Designing a minibinder for a putative transcriptional regulator from Halorubraceae

Target sequence: MKFIEELVVEEFFPTVRSLLAESLRDRGLTQREVADGLGISQSAVSKYAHGEVAHNEAIADDDRVVELVERVADGLATGDMSRVQALSRSRC

Starting binder sequence: MSKIEDLFSKFVEILSKDGGNYKERVAIALYILIRMGALYDEITEKNIDEEIKKRFKRIIVKLLLLALAALSDDPKEKERYLKLYEKLEEEEAQ

The predicted pose of the binder on its target:
């Protein structure tokens, strides 16, 4: 039996990150811009954006997940998520 | 560990606010979770202590359950997520 922790770490977040990376690239962000926004490597962005990472289709097809991913992508692409981005970039 | 605690506090604060755009607050919380997941992956690549990885993973799962409960419109779904959250809290206390 699979623990909740395993489902979240192994299936949910990789799927959501993949959807978000793809959405940001579709909006015209560069690979570096996506990597900076998500806090991942540029090579990871390439894998996510090109569908080279296995993901959970039940999660990826959930309209609520898709809508929230699009809201996050909008905020990152326009800079409206500045409060969140400032927290994420405090490590600079 | 202070960065993780800061993110956790921001997550709880965002979800606890009254008023405003509920879906926008959940979207911000989701972004924080994505960043925590990315941080977890980075830590895993650098061979950090397994006990720290396990604690970090559990924090991420608990925050996701709270976000899913907040996102859910169906009372049965919301209750299911909150019960899973409470179960994890009980396991930590034991």
């Amino acid at each position: 039996m699979k623990f909740i922790e395993e489902l979240v770490v192994e299936e949910f977040f990789p799927t959501v990150r993949s959807l978000l990376a793809e959405s940001l690239r579709d909006r015209g962000l560069t690979q570096r811009e996506v990597a900076d926004g998500l806090g991942i490597s540029q090579s990871a962005v390439s894998k996510y954006a090109h569908g080279e990472v296995a993901h959970n289709e039940a999660i990826a097809d959930d309209d609520r997940v898709v809508e929230l991913v699009e809201r996050v992508a909008d905020g990152l692409a326009t800079g409206d998520m500045s409060r969140v981005q400032a927290l994420s970039r405090s490590r600079c | 560990m202070s960065k993780i605690e800061d993110l956790f506090s921001k997550f709880v604060e965002i979800l606890s606010k009254d008023g405003g755009n509920y879906k926008e607050r959940v979207a911000i919380a989701l972004y924080i979770l994505i960043r925590m997941g990315a941080l977890y992956d980075e830590i895993t690549e650098k061979n950090i202590d397994e006990e720290i990885k396990k604690r970090f993973k559990r924090i991420i799962v608990k925050l996701l359950l709270l976000a899913l409960a907040a996102l859910s419109d169906d009372p049965k779904e919301k209750e299911r997520y909150l019960k899973l959250y409470e179960k994890l809290e009980e396991e930590e206390a034991q």

Every structure and outcome here is a computer's estimate of the interface, and none was measured in a laboratory.

1. What happens when the binder's leucine 30 goes to phenylalanine, valine 61 to alanine and glutamate 91 to arginine? Leu30 rests on target Leu68, Val61 lies against target Glu5 and Val8, and Glu91 has no lasting contact.

Prediction: Computed binding goes up sharply, and this candidate becomes the working design. Phe30 reaches target Phe12 and Val16 as well as Leu68, while Ala61 keeps valine's partners. Arg91 meets target Phe3 and forms a salt bridge with Glu5. Fuller hydrophobic packing and better-matched charge probably help, though their shares cannot be separated.

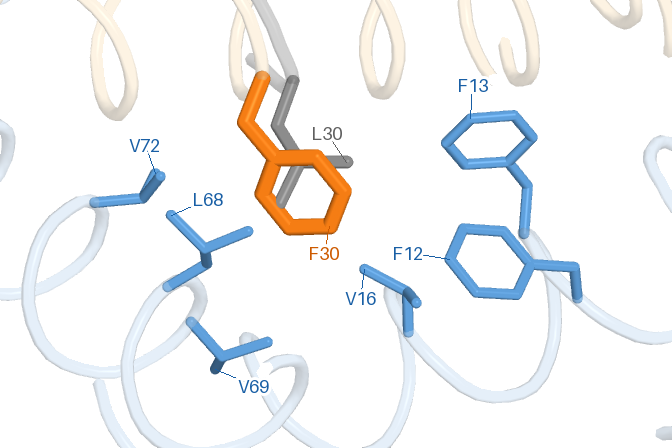
Leucine 30 to phenylalanine near target Phe12, Val16 and Leu68, with the old side chain gray, the new one orange and target residues blue. The close-ups each come from a single predicted structure, whose polar contacts are dashed; the discussion ignores those that don't recur across predictions.

2. How does the binder fare with glycine 37 to serine, leucine 65 to phenylalanine and leucine 71 to isoleucine? Gly37 grazes target Arg17, Leu65 has no regular partner, and Leu71 sits against target Leu68.

Prediction: The candidate scores level with the working design, which stays. Ser37 touches target Phe13 and hydrogen-bonds to Arg17, Phe65 reaches target Ile4, and Ile71 keeps leucine's contact. The added contacts bring no evident benefit here.

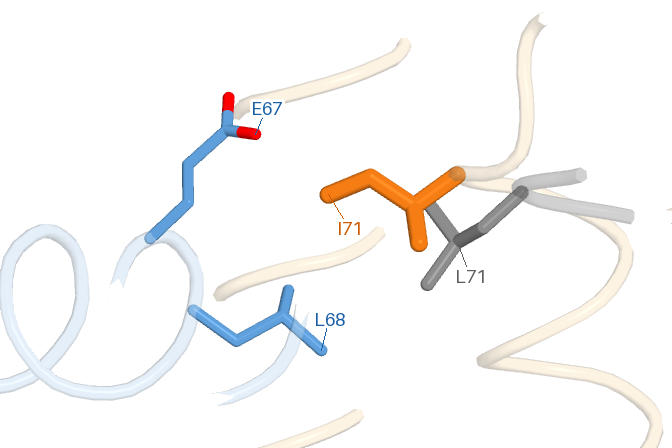
Leucine 71 to isoleucine beside target Glu67 and Leu68.

3. What does isoleucine 34 to threonine do? In the binder's second helix, Ile34 nestles against target Phe13, Val16 and Leu20.

Prediction: Computed binding holds steady, and the mutation is not kept. The smaller, more polar Thr34 retains only Phe13. A salt bridge from binder Lys23 to target Glu67 and packing of binder Arg35 on target Leu38 may compensate.

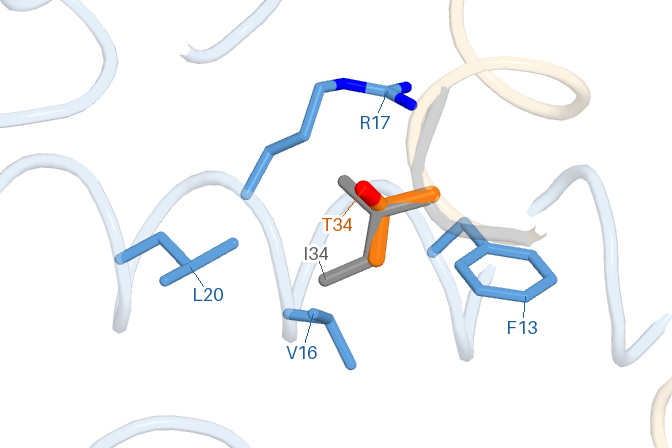
Isoleucine 34 to threonine among target Phe13, Val16, Arg17 and Leu20.

4. What follows from aspartate 6 to serine, isoleucine 28 to threonine and alanine 61 to valine? The binder's Asp6 brushes target Leu87, Ile28 leans on target Met81, and Ala61 meets target Glu5 and Val8.

Prediction: A loss, so the working design stands. Ser6 and Thr28 keep the same neighbors, and Val61 adds target Ile4. However, binder Ile34 and Leu64 lose target Phe13, and binder Lys57 loses its salt bridge to target Glu6. Valine may hold the helices slightly apart, or threonine may suit the hydrophobic Met81 less well.

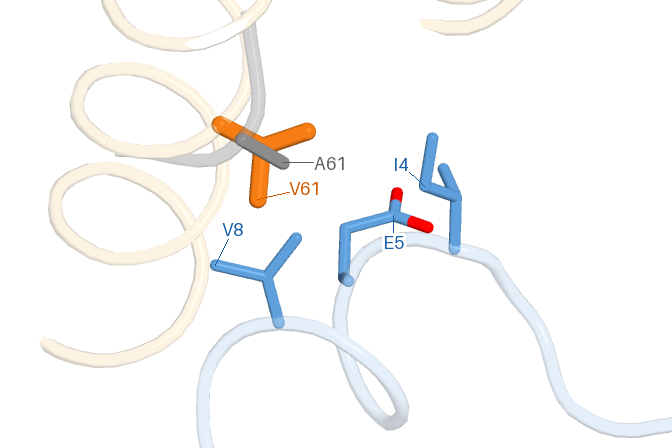
Alanine 61 to valine next to target Ile4, Glu5 and Val8.

5. Does lysine 3 to leucine make a difference? The binder's Lys3 only skims Arg89 and Ser90 in the target's tail.

Prediction: There is no appreciable change, and lysine stays. Leu3 merely grazes target Ser88, suggesting that this edge position contributes little in either form.

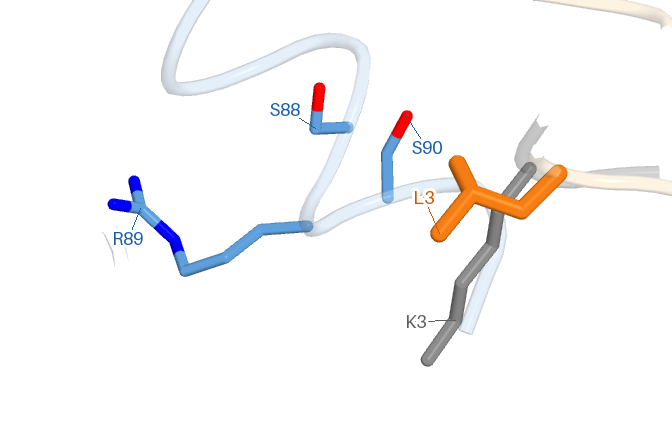
Lysine 3 to leucine near target Ser88, Arg89 and Ser90.

6. What comes of glycine 37 to alanine, tyrosine 40 to arginine and alanine 61 to tyrosine? The binder's Gly37 is just within reach of target Arg17, Tyr40 covers target Val9, and Ala61 faces target Glu5 and Val8.

Prediction: Computed binding falls steeply, and the candidate is dropped. It has no reliable placement on the target, so new contacts cannot be read. Tyrosine may be too large for position 61, consistent with the valine result, and Arg40 puts charge against a hydrophobic surface.

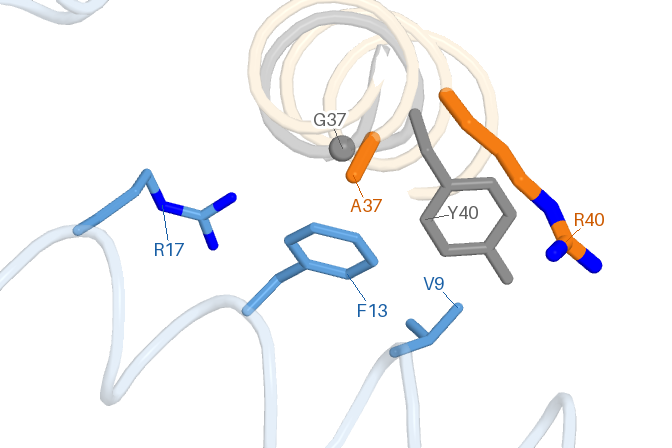
Glycine 37 to alanine and tyrosine 40 to arginine, with target Val9, Phe13 and Arg17.

7. How do leucine 33 to serine, alanine 38 to glycine and glutamate 42 to glutamine affect the binder's second helix? Leu33 presses on target Phe13. Ala38 lightly touches target Arg17, Leu38, Gly39 and Ile40, and Glu42 brushes target Arg91.

Prediction: The candidate scores far below the working design and is set aside, with its binding position uncertain. Serine probably gives up hydrophobic cover for target Phe13, and glycine may loosen the helix.

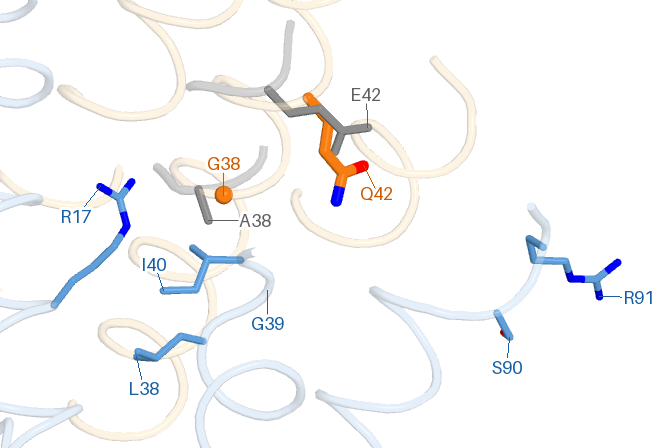
Alanine 38 to glycine and glutamate 42 to glutamine, with target Arg17, Leu38, Ile40 and Arg91.

8. What about phenylalanine 30 to tyrosine, glutamate 42 to lysine and leucine 64 to proline? The binder's Phe30 lies against target Phe12, Val16 and Leu68, Glu42 skims target Arg91, and Leu64 contacts target Val8, Phe12 and Phe13.

Prediction: A large loss, with no dependable model of the complex, so nothing is kept. Proline is likely to disrupt the binder's third helix, and tyrosine would push a hydroxyl into nonpolar surroundings. Either could account for the result.

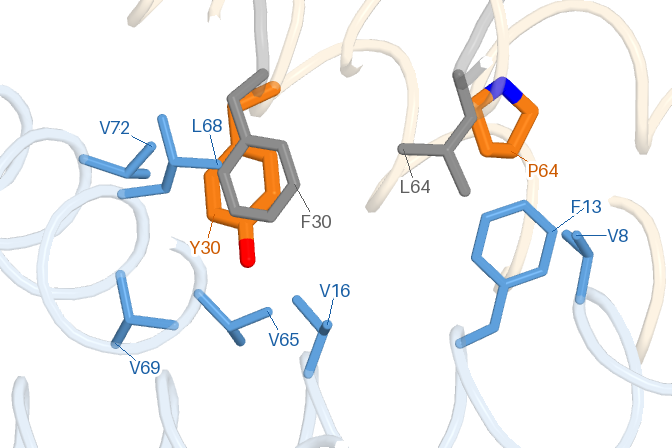
Phenylalanine 30 to tyrosine and leucine 64 to proline, with target Val8, Phe13, Val16 and Leu68.

9. Where do lysine 3 to asparagine, glutamate 42 to aspartate and lysine 57 to tyrosine lead? The binder's Lys3 and Glu42 graze the target's tail, while Lys57 lies along target Glu5 and Val9 and pairs with Glu6.

Prediction: Computed binding goes down heavily, and the working design remains. Asn3 stays marginal and Asp42 has no lasting contact. Tyr57 still meets target Glu5 and Val9 but cannot form the salt bridge, and binder Ile34 and Leu64 lose target Phe13. Removing positive charge beside this acidic stretch is a plausible cause.

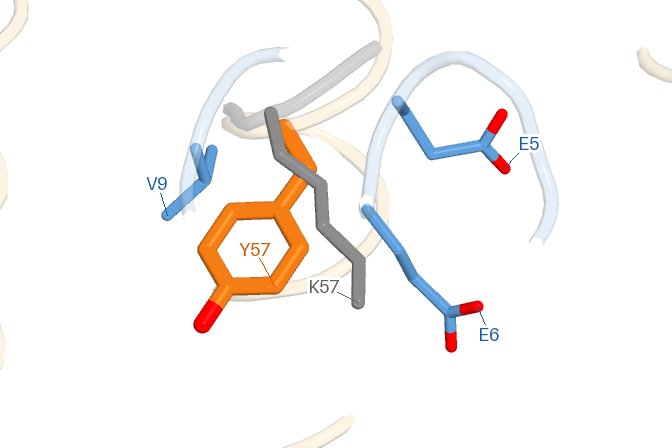
Lysine 57 to tyrosine beside target Glu5, Glu6 and Val9.

10. Does tyrosine 85 to phenylalanine matter? Tyr85, in the binder's fourth helix, has no consistent contact with the target.

Prediction: The two designs score about alike, and tyrosine is retained. Phe85 also stays clear of the target, so the hydroxyl seems unimportant to the interface.

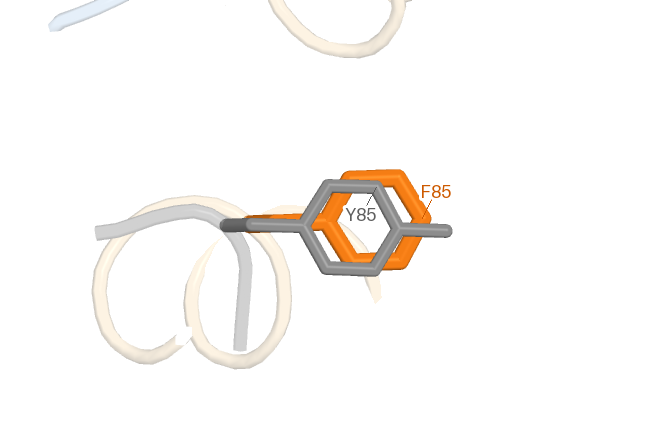
Tyrosine 85 to phenylalanine, with no target residue near enough to draw.

11. What is the effect of tyrosine 31 to phenylalanine, isoleucine 34 to phenylalanine and glutamate 77 to leucine? The binder's Tyr31 hydrogen-bonds to the backbone of target Gly37 and sits among Val72, Leu76, Met81, Val84 and Gln85. Ile34 meets target Phe13, Val16 and Leu20, and Glu77 pairs with target Arg64.

Prediction: The candidate lands far below the working design and is discarded, without a trustworthy bound arrangement. Phe31 cannot make tyrosine's hydrogen bond, and Phe34 may crowd a site that accepts the smaller threonine. Leu77 also removes a salt bridge, but no mutation can be blamed alone.

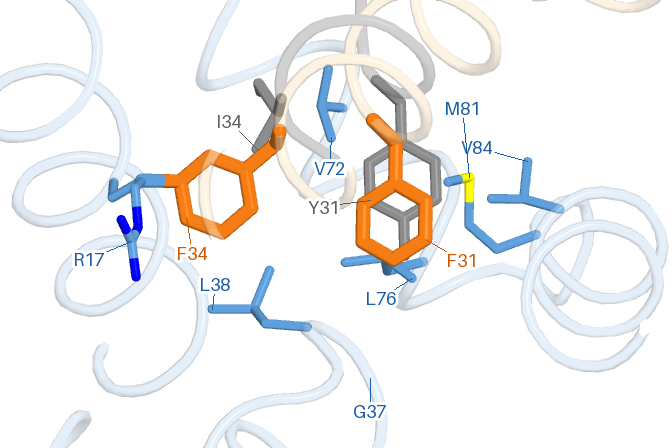
Tyrosine 31 and isoleucine 34 to phenylalanine, with target Arg17, Gly37, Val72 and Met81.

12. How does the binder respond to phenylalanine 30 to tyrosine, glycine 37 to lysine and glutamate 77 to lysine? Phe30 occupies the patch of target Phe12, Val16 and Leu68, Gly37 brushes target Arg17, and Glu77 forms a salt bridge with target Arg64.

Prediction: Computed binding drops a long way, no convincing placement emerges, and the mutations are left behind. Each new lysine would face a target arginine, inviting repulsion. Tyr30 again accompanies a large loss, which casts suspicion on its hydroxyl without isolating it.

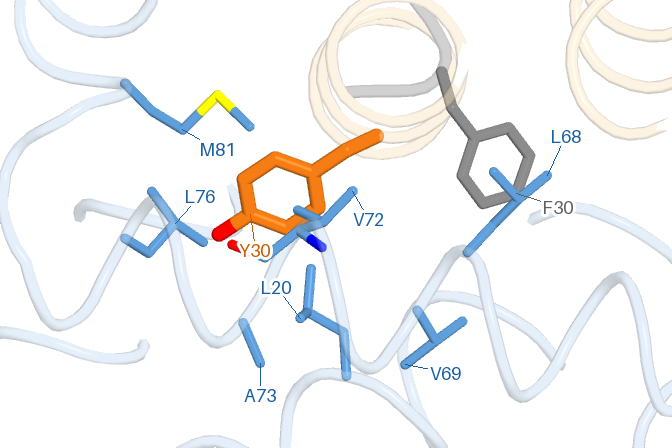
Phenylalanine 30 to tyrosine, laid onto the earlier design's pose, near target Leu20, Leu68, Val69 and Val72.

13. What results from aspartate 6 to arginine, glycine 37 to serine and leucine 65 to phenylalanine? The binder's Asp6 and Gly37 lightly touch target Leu87 and Arg17 respectively, and Leu65 has no steady partner.

Prediction: A gain, making this the working design. Arg6 lies against target Leu87 and hydrogen-bonds to the backbone of Ser90. Ser37 again engages target Phe13 and Arg17, and Phe65 reaches target Ile4. Those two mutations gave no net gain in candidate 2, so arginine's reach toward the target's tail may be the difference, although that candidate also altered position 71.

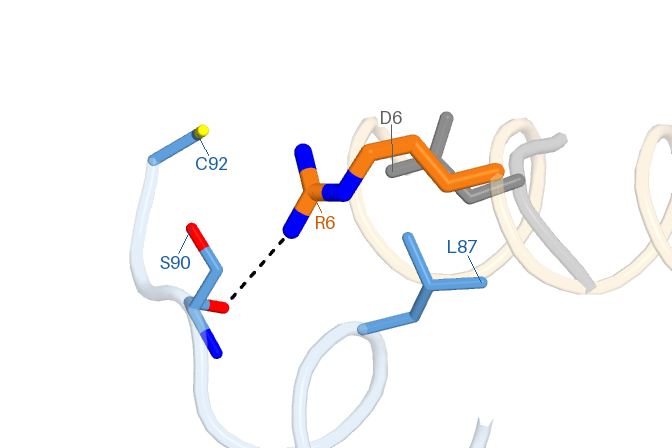
Aspartate 6 to arginine near target Leu87, Ser90 and Cys92.

14. What do leucine 15 to methionine, leucine 71 to isoleucine and lysine 83 to arginine bring? Of these binder residues, only Leu71 has a regular partner, target Leu68.

Prediction: The candidate scores above the working design and replaces it. Ile71 keeps the same contact, Met15 and Arg83 stay off the target, and binder Arg6 gains a hydrogen bond to the backbone of target Leu87. The mutated residues' own contacts do not explain the improvement.

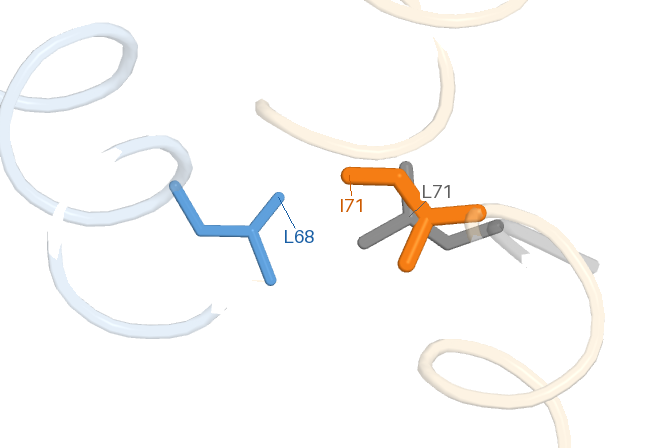
Leucine 71 to isoleucine against target Leu68.

15. What happens with arginine 6 to glutamate, lysine 57 to histidine and isoleucine 60 to leucine? The binder's Arg6 rests on target Leu87 and bonds to its backbone. Lys57 meets target Glu5 and Val9 and pairs with Glu6, while Ile60 spans target Val9 and Phe13.

Prediction: Computed binding goes down, so the working design is unchanged. Glu6 in the binder only grazes target Leu87, His57 loses the salt bridge, and Leu60 lets go of target Val9. Binder Arg58 also loses its pairing with target Glu5. As in candidate 9, weaker attraction to the target's acidic first helix may contribute.

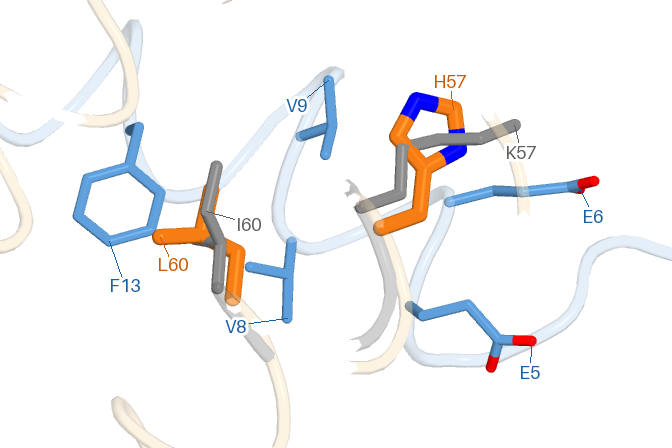
Lysine 57 to histidine and isoleucine 60 to leucine, with target Glu5, Glu6, Val9 and Phe13.

16. How do leucine 68 to methionine, glutamate 77 to leucine and alanine 93 to leucine turn out? The binder's Leu68 brushes the target's Leu68, Glu77 pairs with target Arg64, and Ala93 has no lasting contact.

Prediction: Computed binding goes up, and all three mutations join the working design. Met68 lightly touches target Arg64 and Leu68, while neither new leucine engages the target. The contacts offer no clear reason for the gain. The Glu77 salt bridge appears dispensable, which points to positions 31 and 34 as the likelier trouble in candidate 11.

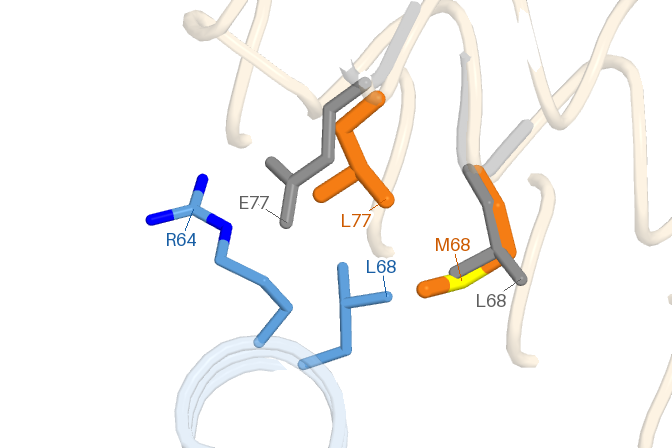
Leucine 68 to methionine and glutamate 77 to leucine near target Arg64 and Leu68.

17. What does leucine 63 to glycine do? Leu63, in the binder's third helix, makes no steady contact with the target.

Prediction: A gain, and the mutation is carried forward. Gly63 does not reach the target either. Binder Lys3 gains a hydrogen bond to the backbone of target Ser88 and binder Leu7 settles on target Leu87, while binder Arg6 loses its hold there. Glycine usually destabilizes helices, and the benefit is presumably indirect, perhaps a shift in the binder's own packing.

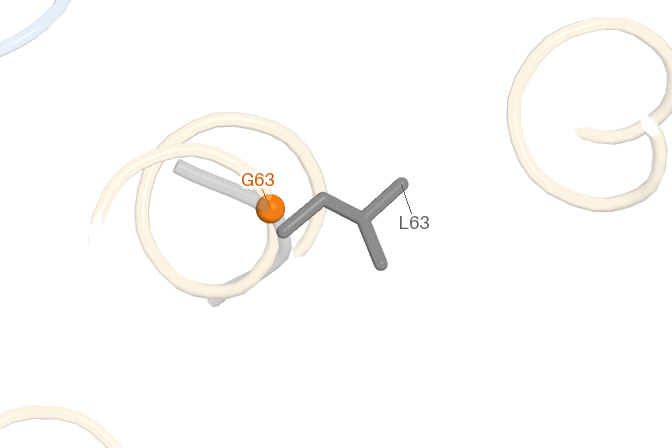
Leucine 63 to glycine, with no target residue close enough to show.

Candidate 17 is the best overall. It scores far above the starting binder in predicted binding, and its interface is modelled with confidence.

Final binder sequence: MSKIERLFSKFVEIMSKDGGNYKERVAIAFYILIRMSALYDEITEKNIDEEIKKRFKRIIAKGLFLAMAAISDDPKLKERYLRLYEKLEERELQ

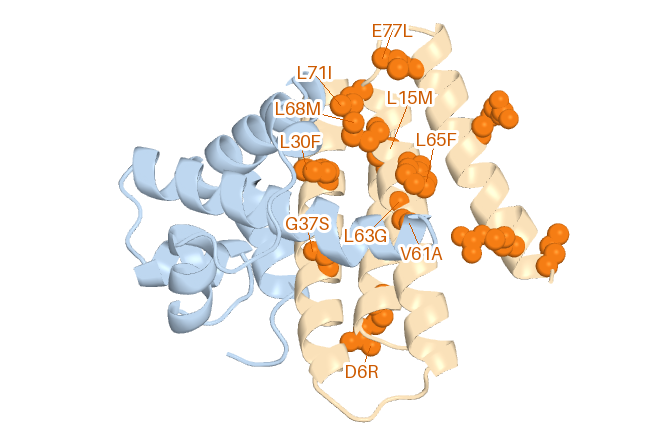
The final complex, with the target pale blue, the binder pale orange and side chains that differ from the start as orange spheres.

What does this target want from a binder? The predictions favor a hydrophobic core supplied by the binder's second and third helices. Phe30 fits against target Phe12, Val16 and Leu68, while Leu33, Ile34, Ile60 and Leu64 surround target Phe13, with threonine tolerated at 34. Tyr31 combines packing around target Val72 and Met81 with a hydrogen bond to the backbone of target Gly37. Position 61 seems best kept small, with Phe65 nearby covering target Ile4 and Val8.

Around that core, the predictions favor complementary polar groups: binder Lys57 and Arg91 for target Glu6 and Glu5, and binder Ser37 and Asp41 for target Arg17. The binder's contacts with the target's tail shift between designs and are a less certain guide.

Best avoided are tyrosine at 30, loss of the hydroxyl at 31, bulk at 34 or 61, serine at 33, proline at 64, loss of positive charge at 57, and lysines facing target arginines. Each of these was tried only alongside other mutations, so the warnings remain inferences.